# Designing a nanobody against an M67 family peptidase

The target is an M67 family peptidase from Actinomycetota: MQHDASLNDIDDRVLVSGAPIAREHWVFCIVLRHVSELSLGSVIVVQSRRLVITGDVEQQIVAHARACKPQEMCGLLVGHTSTDSDVTSAGTNRVLEFHPCRNVAASAIVYTLDPKDYMRIEQSADDRGLAVLGVVHSHTHTEAYPSPTDVAQALDPLWNYAIVSLKYDPPRLRNFRIVAGEISETAIDTI

The starting nanobody, numbered sequentially along its chain, is: QVQLVESGGGVVQPGRSLRLSCAASGFIDSILLMGWYRQAPGKQRELVASIRIFSDRTNYADSVKGRFTISRDNSKNTMYLQMNSLKPEDTAVYYCATQSFGSGGNGFYPHWGQGTQVTVSS

Predicted structure:
């Protein structure tokens, strides 16, 4: 059983062991693309999952991140999974709502979602036939990328781990899947 | 802190069944997700089945859908994995895991059991 440590960012899932070599293997296979991509077709399909958000949701995420400075912001993404009604978008999560959450760590470098916010939001989503699709947190001074501790803390391979970096103007929002300790970035389509 | 104890592993012939149990104790009020993970020699650890505590939403790996069932007994704080129609490909160490809110500002914090071996061979 392996757990990767993270420095600043906390994610909601940690998966251990599998292929640390997969990160280097991914880079190598990408360079050897035609043969390696065929053998990695199923893994690439997993990495091709998209996160669809509206411009309004994106603006809410950025606004909340700015309002929480100097602390890291956090919040939850709520909407439909690709297994729901939109079969034409296999592997796509459609975000309908951003729900800001209290960061009980009250820190500029780590976050902890308030458990009461999580429970309230998840129950409300379930009551409406929606799901919590993932978590968003902010980086105030660093790139939007999962830290080793975020990787070690990621348990659900199906969740979206979104990060907004305020290092840039305009801020950069990126989304990731974390599977068995391996980070893969997924596209965000703003509609 | 949460402690997890798995049981129910063993050696069985293909086509047979096993039931794994995971007993949780300690600070279990903050658990958000419980799940079963497995790791075969030389392979990545993979999710087998999970259940979200408040919504009861389940997820299964494609390789086990229709054969495996995750369930809970809240009165005993125990999670189960019923594994039917076992195949040699199901041979692995099976881990129980939970995700709960962390302490000390680390957000979500996973807890892992020690693992139980399942071997499917003729």
């Amino acid at each position: 059983m392996q757990h990767d440590a993270s420095l600043n960012d906390i994610d909601d899932r940690v998966l251990v062991s599998g292929a640390p070599i997969a990160r280097e293997h991914w880079v190598f296979c990408i360079v050897l693309r035609h043969v390696s991509e065929l053998s990695l077709g199923s893994v690439i399909v997993v990495q091709s999952r998209r996160l669809v958000i509206t411009g309004d949701v994106e603006q809410q995420i950025v606004a909340h991140a700015r309002a929480c400075k100097p602390q890291e912001m956090c919040g939850l993404l709520v909407g439909h999974t690709s297994t729901d009604s939109d079969v034409t978008s296999a592997g796509t999560n459609r975000v309908l709502e951003f729900h800001p959450c209290r960061n009980v760590a009250a820190s500029a470098i780590v976050y902890t979602l308030d458990p009461k916010d999580y429970m309230r939001i998840e129950q409300s989503a379930d009551d409406r036939g929606l799901a919590v699709l993932g978590v968003v947190h902010s980086h105030t001074h660093t790139e939007a990328y999962p830290s080793p501790t975020d990787v070690a803390q990621a348990l659900d391979p199906l969740w979206n781990y979104a990060i907004v970096s305020l290092k840039y103007d305009p801020p950069r929002l990126r989304n990731f899947r974390i599977v068995a300790g391996e980070i893969s970035e997924t596209a965000i389509d703003t509609i | 802190q949460v402690q997890l104890v798995e049981s129910g592993g063993g050696v069985v012939q293909p086509g047979r069944s096993l039931r794994l149990s995971c007993a949780a104790s300690g600070f279990i009020d903050s658990i958000l997700l419980m799940g079963w993970y497995r790791q075969a020699p030389g392979k990545q650890r993979e999710l087998v089945a999970s259940i979200r505590i408040f919504s009861d939403r389940t997820n299964y790996a494609d390789s086990v859908k229709g054969r495996f069932t995750i369930s809970r007994d809240n009165s005993k704080n125990t999670m189960y994995l019923q594994m039917n129609s076992l195949k040699p490909e199901d041979t692995a160490v099976y881990y129980c895991a939970t995700q709960s809110f962390g302490s000390g500002g680390n957000g979500f914090y996973p807890h892992w059991g020690q693992g139980t071996q399942v071997t499917v061979s003729s």

Every structure here, and every gain, loss or tie, is computed rather than measured.

## Arginine 52 to glutamine

The binder's Arg52 sits in CDR2, with unknown contacts because the starting complex cannot be modelled reliably. Is a glutamine variant expected to bind worse? Yes, worse. Its placement is also uncertain, so contacts offer no explanation. The starting design remains the parent sequence, the best so far and the basis for the next trial.

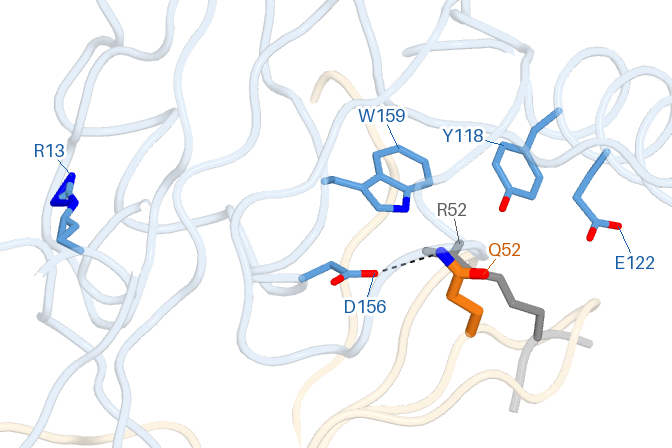
Arginine 52 to glutamine, with the old side chain gray, the new one orange, and target residues including Tyr118, Glu122 and Asp156 blue. In every panel, a dashed line is a polar contact in that particular model; a bond that most other predictions lack is treated as absent in the text.

## Arginine 52 to serine

Does the much smaller serine at the same position reduce the binder's predicted hold? Yes, the hold is reduced. Again there is no dependable structure to show why, and Arg52 stays.

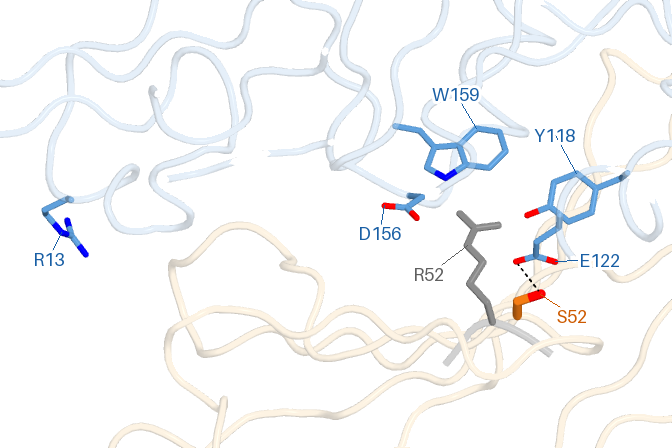
Arginine 52 to serine, with target Tyr118, Glu122, Asp156 and Trp159.

## Leucine 32 to isoleucine, asparagine 106 to aspartate, proline 110 to alanine

This trial changes the binder's Leu32 in CDR1 and Asn106 and Pro110 in CDR3, none with established contacts. Does the combination help, hurt or make no difference? It is predicted to help, and all three replacements enter the parent sequence.

The binder now has a credible placement. Its Ile32 rests on target Tyr118, and its Asp106 on target Val110 and Thr149. Its Ala110 meets target Gln153 and Leu155, with a backbone hydrogen bond to Gln153. Removing proline frees a backbone NH, which may matter, but no single replacement can take the credit.

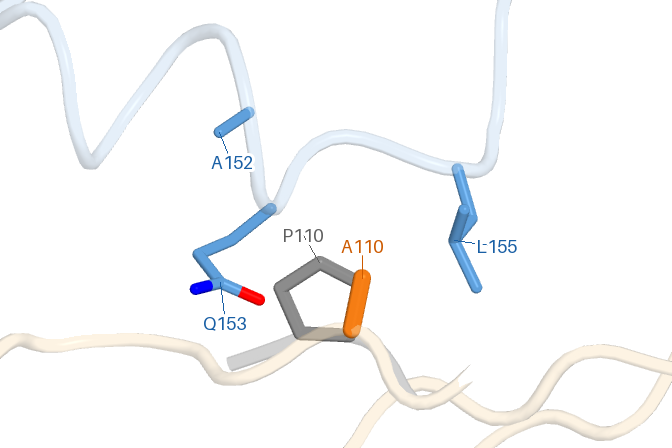
Proline 110 to alanine, with the old binder superimposed on the new, beside target Ala152, Gln153 and Leu155.

## Leucine 33 to alanine

The binder's Leu33, in CDR1, lies against target Leu155. Can you tell whether alanine damages the interface? Yes, predicted binding suffers greatly, and the replacement is dropped. The complex can no longer be modelled with confidence, perhaps because a methyl group is too short to maintain the hydrophobic contact.

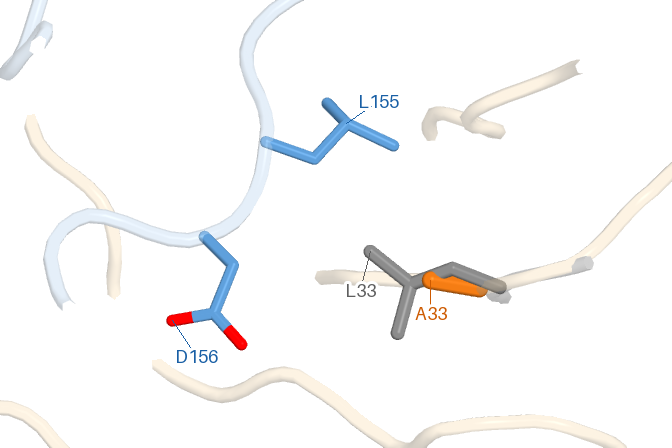
Leucine 33 to alanine, with target Leu155 and Asp156.

## Leucine 33 to phenylalanine

The same leucine, touching target Leu155, now becomes phenylalanine. Is this variant going to bind worse? No, the prediction is better, and Phe33 joins the parent sequence.

The ring contacts target Leu155 and Asp156. The binder also shifts, and its Ser55 gains a hydrogen bond to target Glu122. A larger nonpolar side chain probably fills this space more completely.

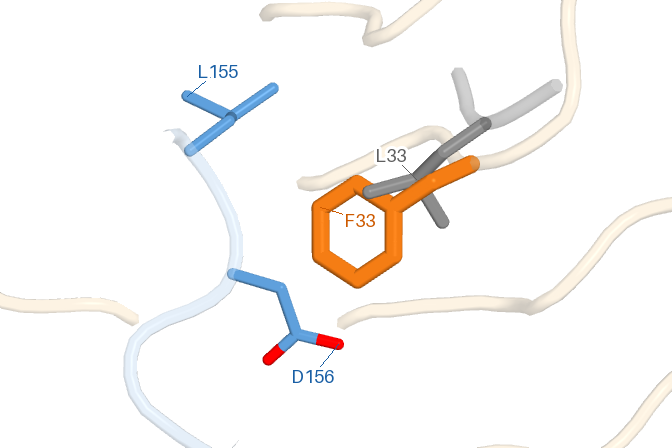
Leucine 33 to phenylalanine, with target Leu155 and Asp156.

## Arginine 57 to threonine, phenylalanine 108 to tyrosine, alanine 110 to threonine

In CDR2, Arg57 forms salt bridges with target Asp84 and Asp126 and a hydrogen bond to the backbone of target Leu130. In CDR3, Phe108 touches target Leu113, and Ala110 touches target Gln153 and Leu155. Do these three replacements loosen the hold? Yes, the predicted hold is much weaker, and none is kept.

No reliable placement remains. Lost charge pairing, an added hydroxyl or crowding by a branched side chain could each contribute, and this trial cannot separate them.

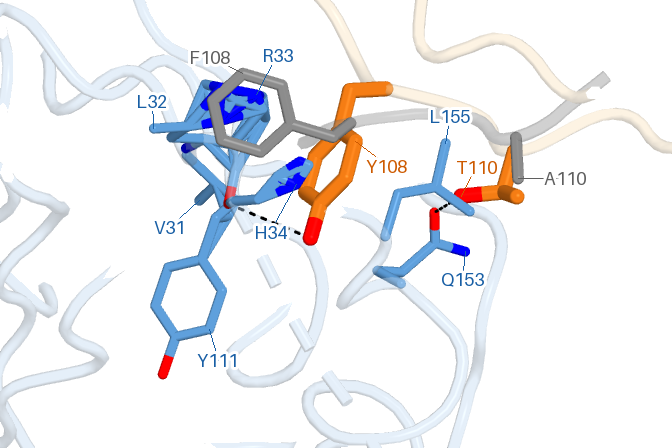
Phenylalanine 108 to tyrosine and alanine 110 to threonine, with target residues including Tyr111, Gln153 and Leu155.

## Serine 55 to tryptophan

The binder's Ser55, in CDR2, hydrogen bonds to target Glu122 and lies against both it and Asp126. How would you rate tryptophan here: helpful, harmful or neutral? It is predicted to be very harmful, so serine stays. The binder's position becomes uncertain, suggesting that this acidic stretch of helix accommodates a small hydroxyl far more easily than a bulky ring.

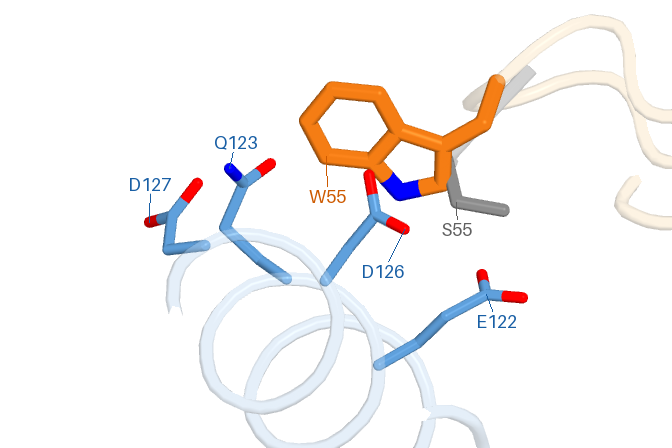
Serine 55 to tryptophan, with target Glu122, Gln123, Asp126 and Asp127.

## Tyrosine 109 to glutamate

The binder's Tyr109, in CDR3, leans on target Gln153. Would you say glutamate damages the interface? No, it is expected to benefit binding, and Glu109 is carried forward.

The glutamate only grazes Gln153, and the binder's Gly107 loses a backbone hydrogen bond to target Thr112. These contacts do not explain the gain.

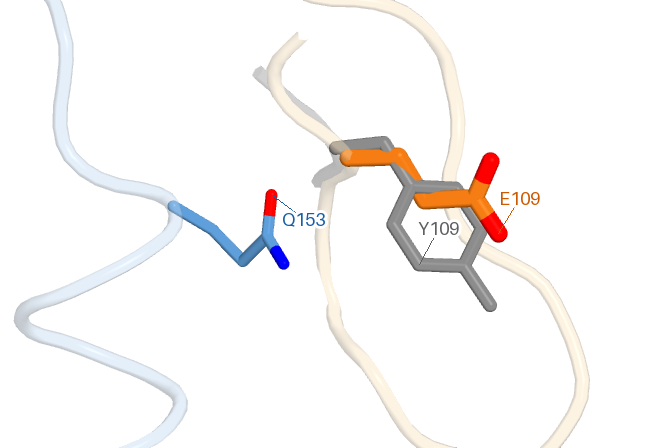
Tyrosine 109 to glutamate, with target Gln153.

## Phenylalanine 33 to histidine

The binder's Phe33 covers target Leu155 and Asp156. Will a histidine variant bind worse? Yes, it is predicted to be far worse, and the parent sequence stands.

Histidine keeps the Asp156 contact but loses Leu155, and the bond from binder Ser55 to target Glu122 disappears. Taken with alanine and leucine, this suggests that position 33 needs hydrophobic bulk, which a smaller, polar ring does not supply.

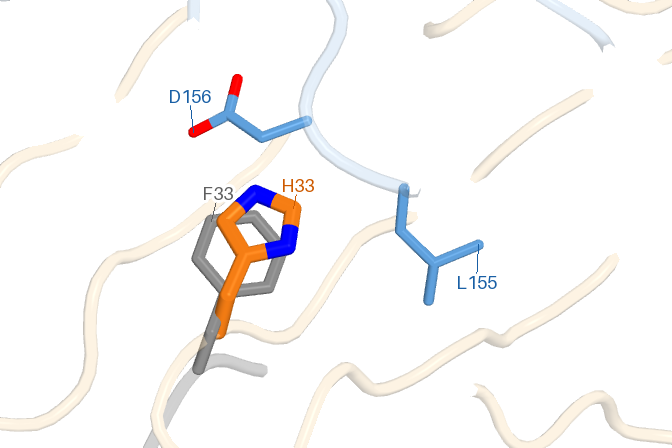
Phenylalanine 33 to histidine, with target Leu155 and Asp156.

## Isoleucine 32 to tryptophan

The binder's Ile32 sits against target Tyr118. Does tryptophan reduce how well the binder holds on? Yes, the modelled hold is reduced, and Ile32 remains.

Tryptophan reaches target Trp159 as well as Tyr118, but binder Phe54 and Phe108 lose contact with target Glu122 and Leu113, respectively. Binder Asp62 also comes near the like-charged target Asp84. The large ring seems to cost more elsewhere than it gains locally.

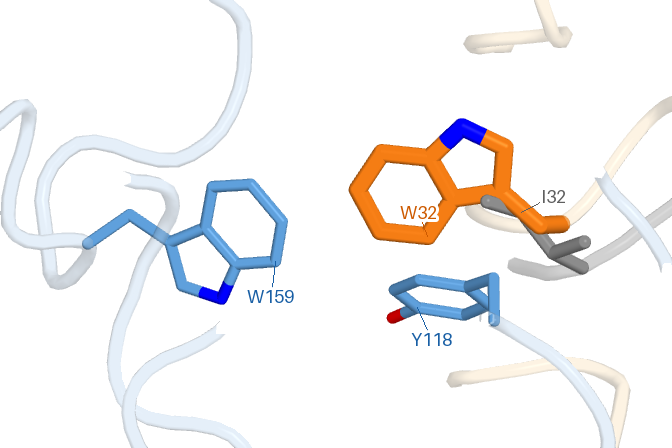
Isoleucine 32 to tryptophan, with target Tyr118 and Trp159.

## Alanine 110 to methionine

The binder's Ala110 nestles against target Gln153 and Leu155. Does methionine help, hurt or change nothing? It hurts predicted binding badly and is discarded.

Methionine touches the same pair, but the binder moves. Its Gly107 loses a backbone hydrogen bond with target Tyr111 and its Phe108 leaves target Trp159, although its Lys65 gains a salt bridge with target Asp84. The longer side chain probably pushes CDR3 out of place.

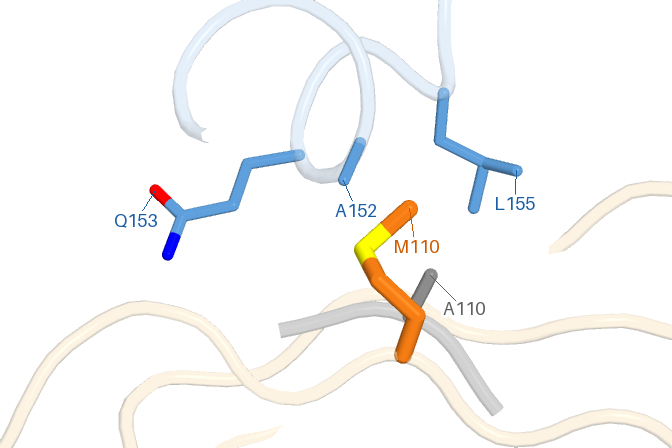
Alanine 110 to methionine, with target Ala152, Gln153 and Leu155.

## Glycine 107 to tryptophan

The binder's Gly107, in CDR3, shares a backbone-to-backbone hydrogen bond with target Tyr111. Can you tell whether tryptophan harms the interface? No, predicted binding stays about the same, and the parent sequence keeps glycine.

Tryptophan spreads over target Glu72, Met73, Cys74, Tyr111 and His137, but the backbone bond goes, as does a hydrogen bond from binder Gln44 to target Glu182. The gains and losses may simply cancel.

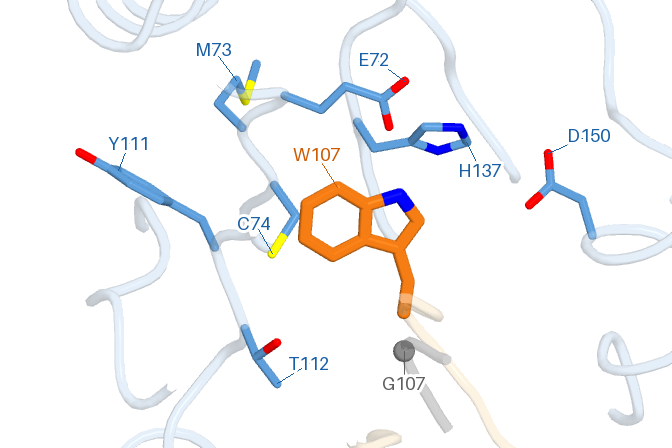
Glycine 107 to tryptophan, with target residues including Glu72, Met73, Cys74, Tyr111 and His137.

## Alanine 110 to glutamate

Here the binder's Ala110, beside target Gln153 and Leu155, becomes glutamate. Is this variant going to bind worse? Yes, far worse in the prediction, so alanine stays.

Glutamate only brushes target Ala154 and Leu155. The binder shifts, breaking hydrogen bonds from its Ser55 to target Glu122 and from its Gly105 backbone to target Thr112. Since uncharged methionine also fares badly, size is the likely common problem, with charge perhaps adding to it.

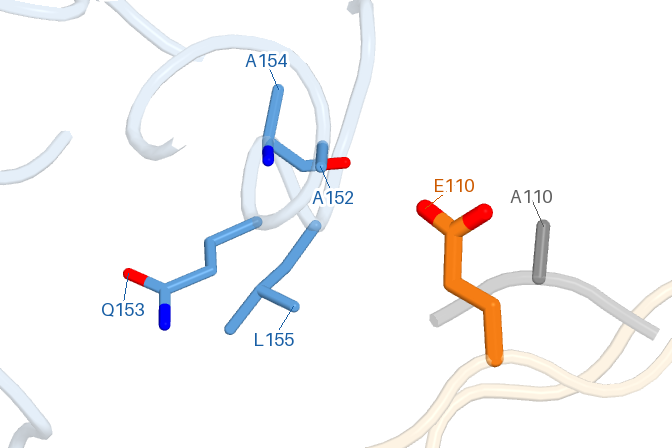
Alanine 110 to glutamate, with target Ala152, Gln153, Ala154 and Leu155.

## Threonine 98 to aspartate

The binder's Thr98, early in CDR3, makes only glancing contact with target Leu155. Does aspartate weaken the hold? Yes, the computed hold is weaker, and threonine is retained.

Aspartate touches Leu155 just as lightly, and binder Asp106 gains a contact with target Thr149, so the contacts leave the loss unexplained. A charge near a hydrophobic patch is one possible cost.

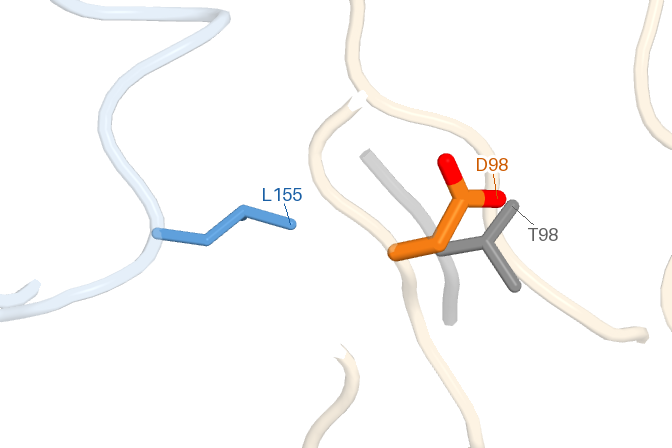
Threonine 98 to aspartate, with target Leu155.

## Phenylalanine 54 to threonine, arginine 57 to histidine, asparagine 59 to arginine

All three positions are in CDR2. Phe54 covers target Tyr118, Met119 and Glu122, Arg57 now rests on target Ala131, and Asn59 meets target Leu158. Would you rate the set helpful, harmful or neutral? It is predicted to be harmful, and the parent sequence is unchanged.

Thr54 hydrogen bonds to target Glu122 and touches Gln123, but gives up Tyr118 and Met119. His57 finds no consistent partner, while Arg59 still meets target Leu158. Binder Ser55 and Phe108 part from target Glu122 and Leu113, respectively. Lost aromatic packing is a plausible cause, though no replacement is tested alone.

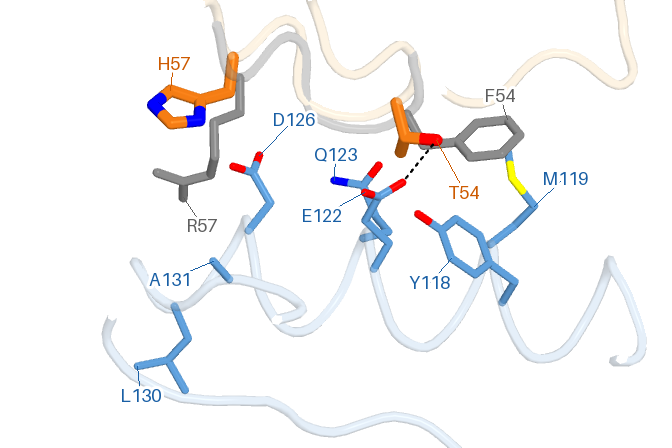
Phenylalanine 54 to threonine and arginine 57 to histidine, with target residues including Tyr118, Met119, Glu122 and Ala131.

## Arginine 52 to tyrosine

In the current parent sequence, Arg52 forms a salt bridge with target Asp156, hydrogen bonds to target Tyr118 and lies along target Glu122 and Trp159. Would you say tyrosine damages the interface? Yes, binding is expected to suffer, and the replacement is set aside.

Tyrosine hydrogen bonds to Asp156 and still touches Trp159, but binder Tyr37 stops packing against target Leu155. Without a positive charge, tyrosine apparently does only part of arginine's job.

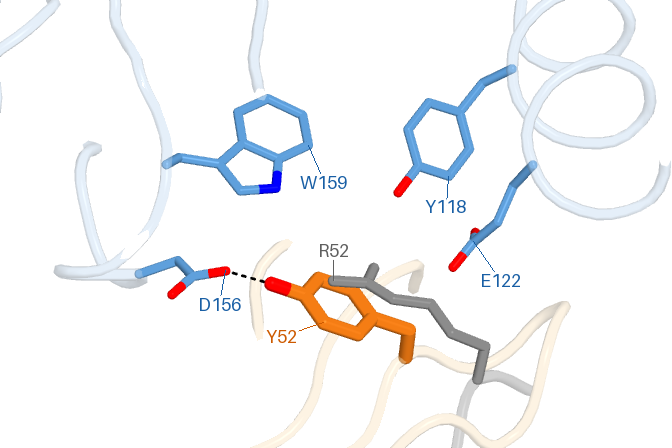
Arginine 52 to tyrosine, with target Tyr118, Glu122, Asp156 and Trp159.

## Arginine 52 to alanine

The same arginine, amid target Tyr118, Glu122, Asp156 and Trp159, becomes alanine. Will this variant bind worse? Yes, it is predicted to bind far worse, and arginine is kept.

Alanine makes no lasting contact. The binder shifts, and its Tyr37, Gln44 and Phe108 lose contacts with target Leu155, Glu182 and Leu113, respectively. With glutamine, serine and tyrosine also falling short, this position seems to need both reach and positive charge.

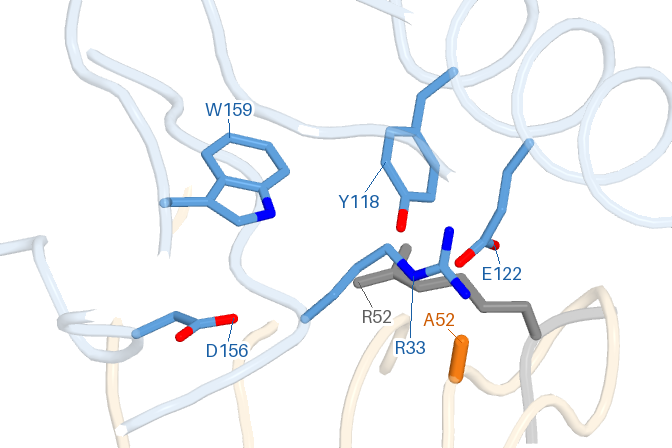
Arginine 52 to alanine, with target Tyr118, Glu122, Asp156 and Trp159.

## The resulting design

The best design carries leucine 32 to isoleucine, leucine 33 to phenylalanine, asparagine 106 to aspartate, tyrosine 109 to glutamate and proline 110 to alanine. It is predicted to be far better than the start, with moderate confidence in its interface.

Its sequence is: QVQLVESGGGVVQPGRSLRLSCAASGFIDSIIFMGWYRQAPGKQRELVASIRIFSDRTNYADSVKGRFTISRDNSKNTMYLQMNSLKPEDTAVYYCATQSFGSGGDGFEAHWGQGTQVTVSS

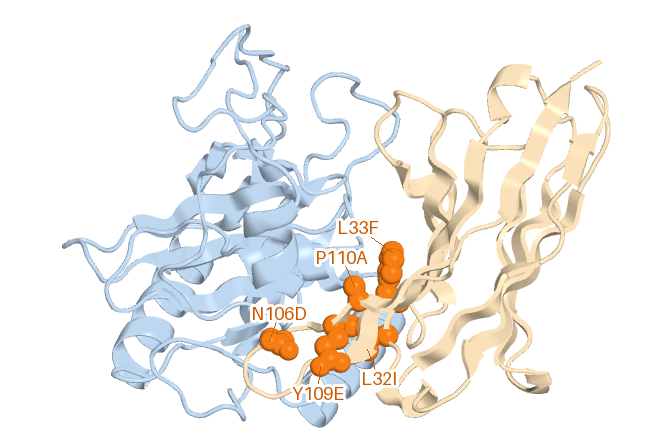
The whole final complex, with the target pale blue, the binder pale orange, and side chains that differ from the start as orange spheres.

## What this target wants from a binder

The predictions favor a largely nonpolar enclosure for target Leu155, built from the binder's Phe33, Ala97, Gln99 and Ala110 and its framework Tyr37 and Trp112. Position 33 does best with a large hydrophobic side chain and position 110 with a small one.

Around target Tyr118, Glu122 and Asp156, they favor a long, positive arginine at binder position 52, a small, polar serine at 55 and a medium-sized hydrophobic residue at 32. The binder's Phe54 and Phe108 add aromatic packing, though neither is tested alone, and its CDR3 backbone hydrogen bonds to target Tyr111 and Thr112. At binder position 109, glutamate is preferred to tyrosine for reasons that remain unclear.

On the binder, the predictions argue against replacing Arg52, putting a small or polar residue at 33, adding bulk at 32, 55 or 110, and placing an acidic side chain at 98 or 110. They favor replacements that fit without disturbing the wider interface, since extra contacts at one position can be offset by losses elsewhere.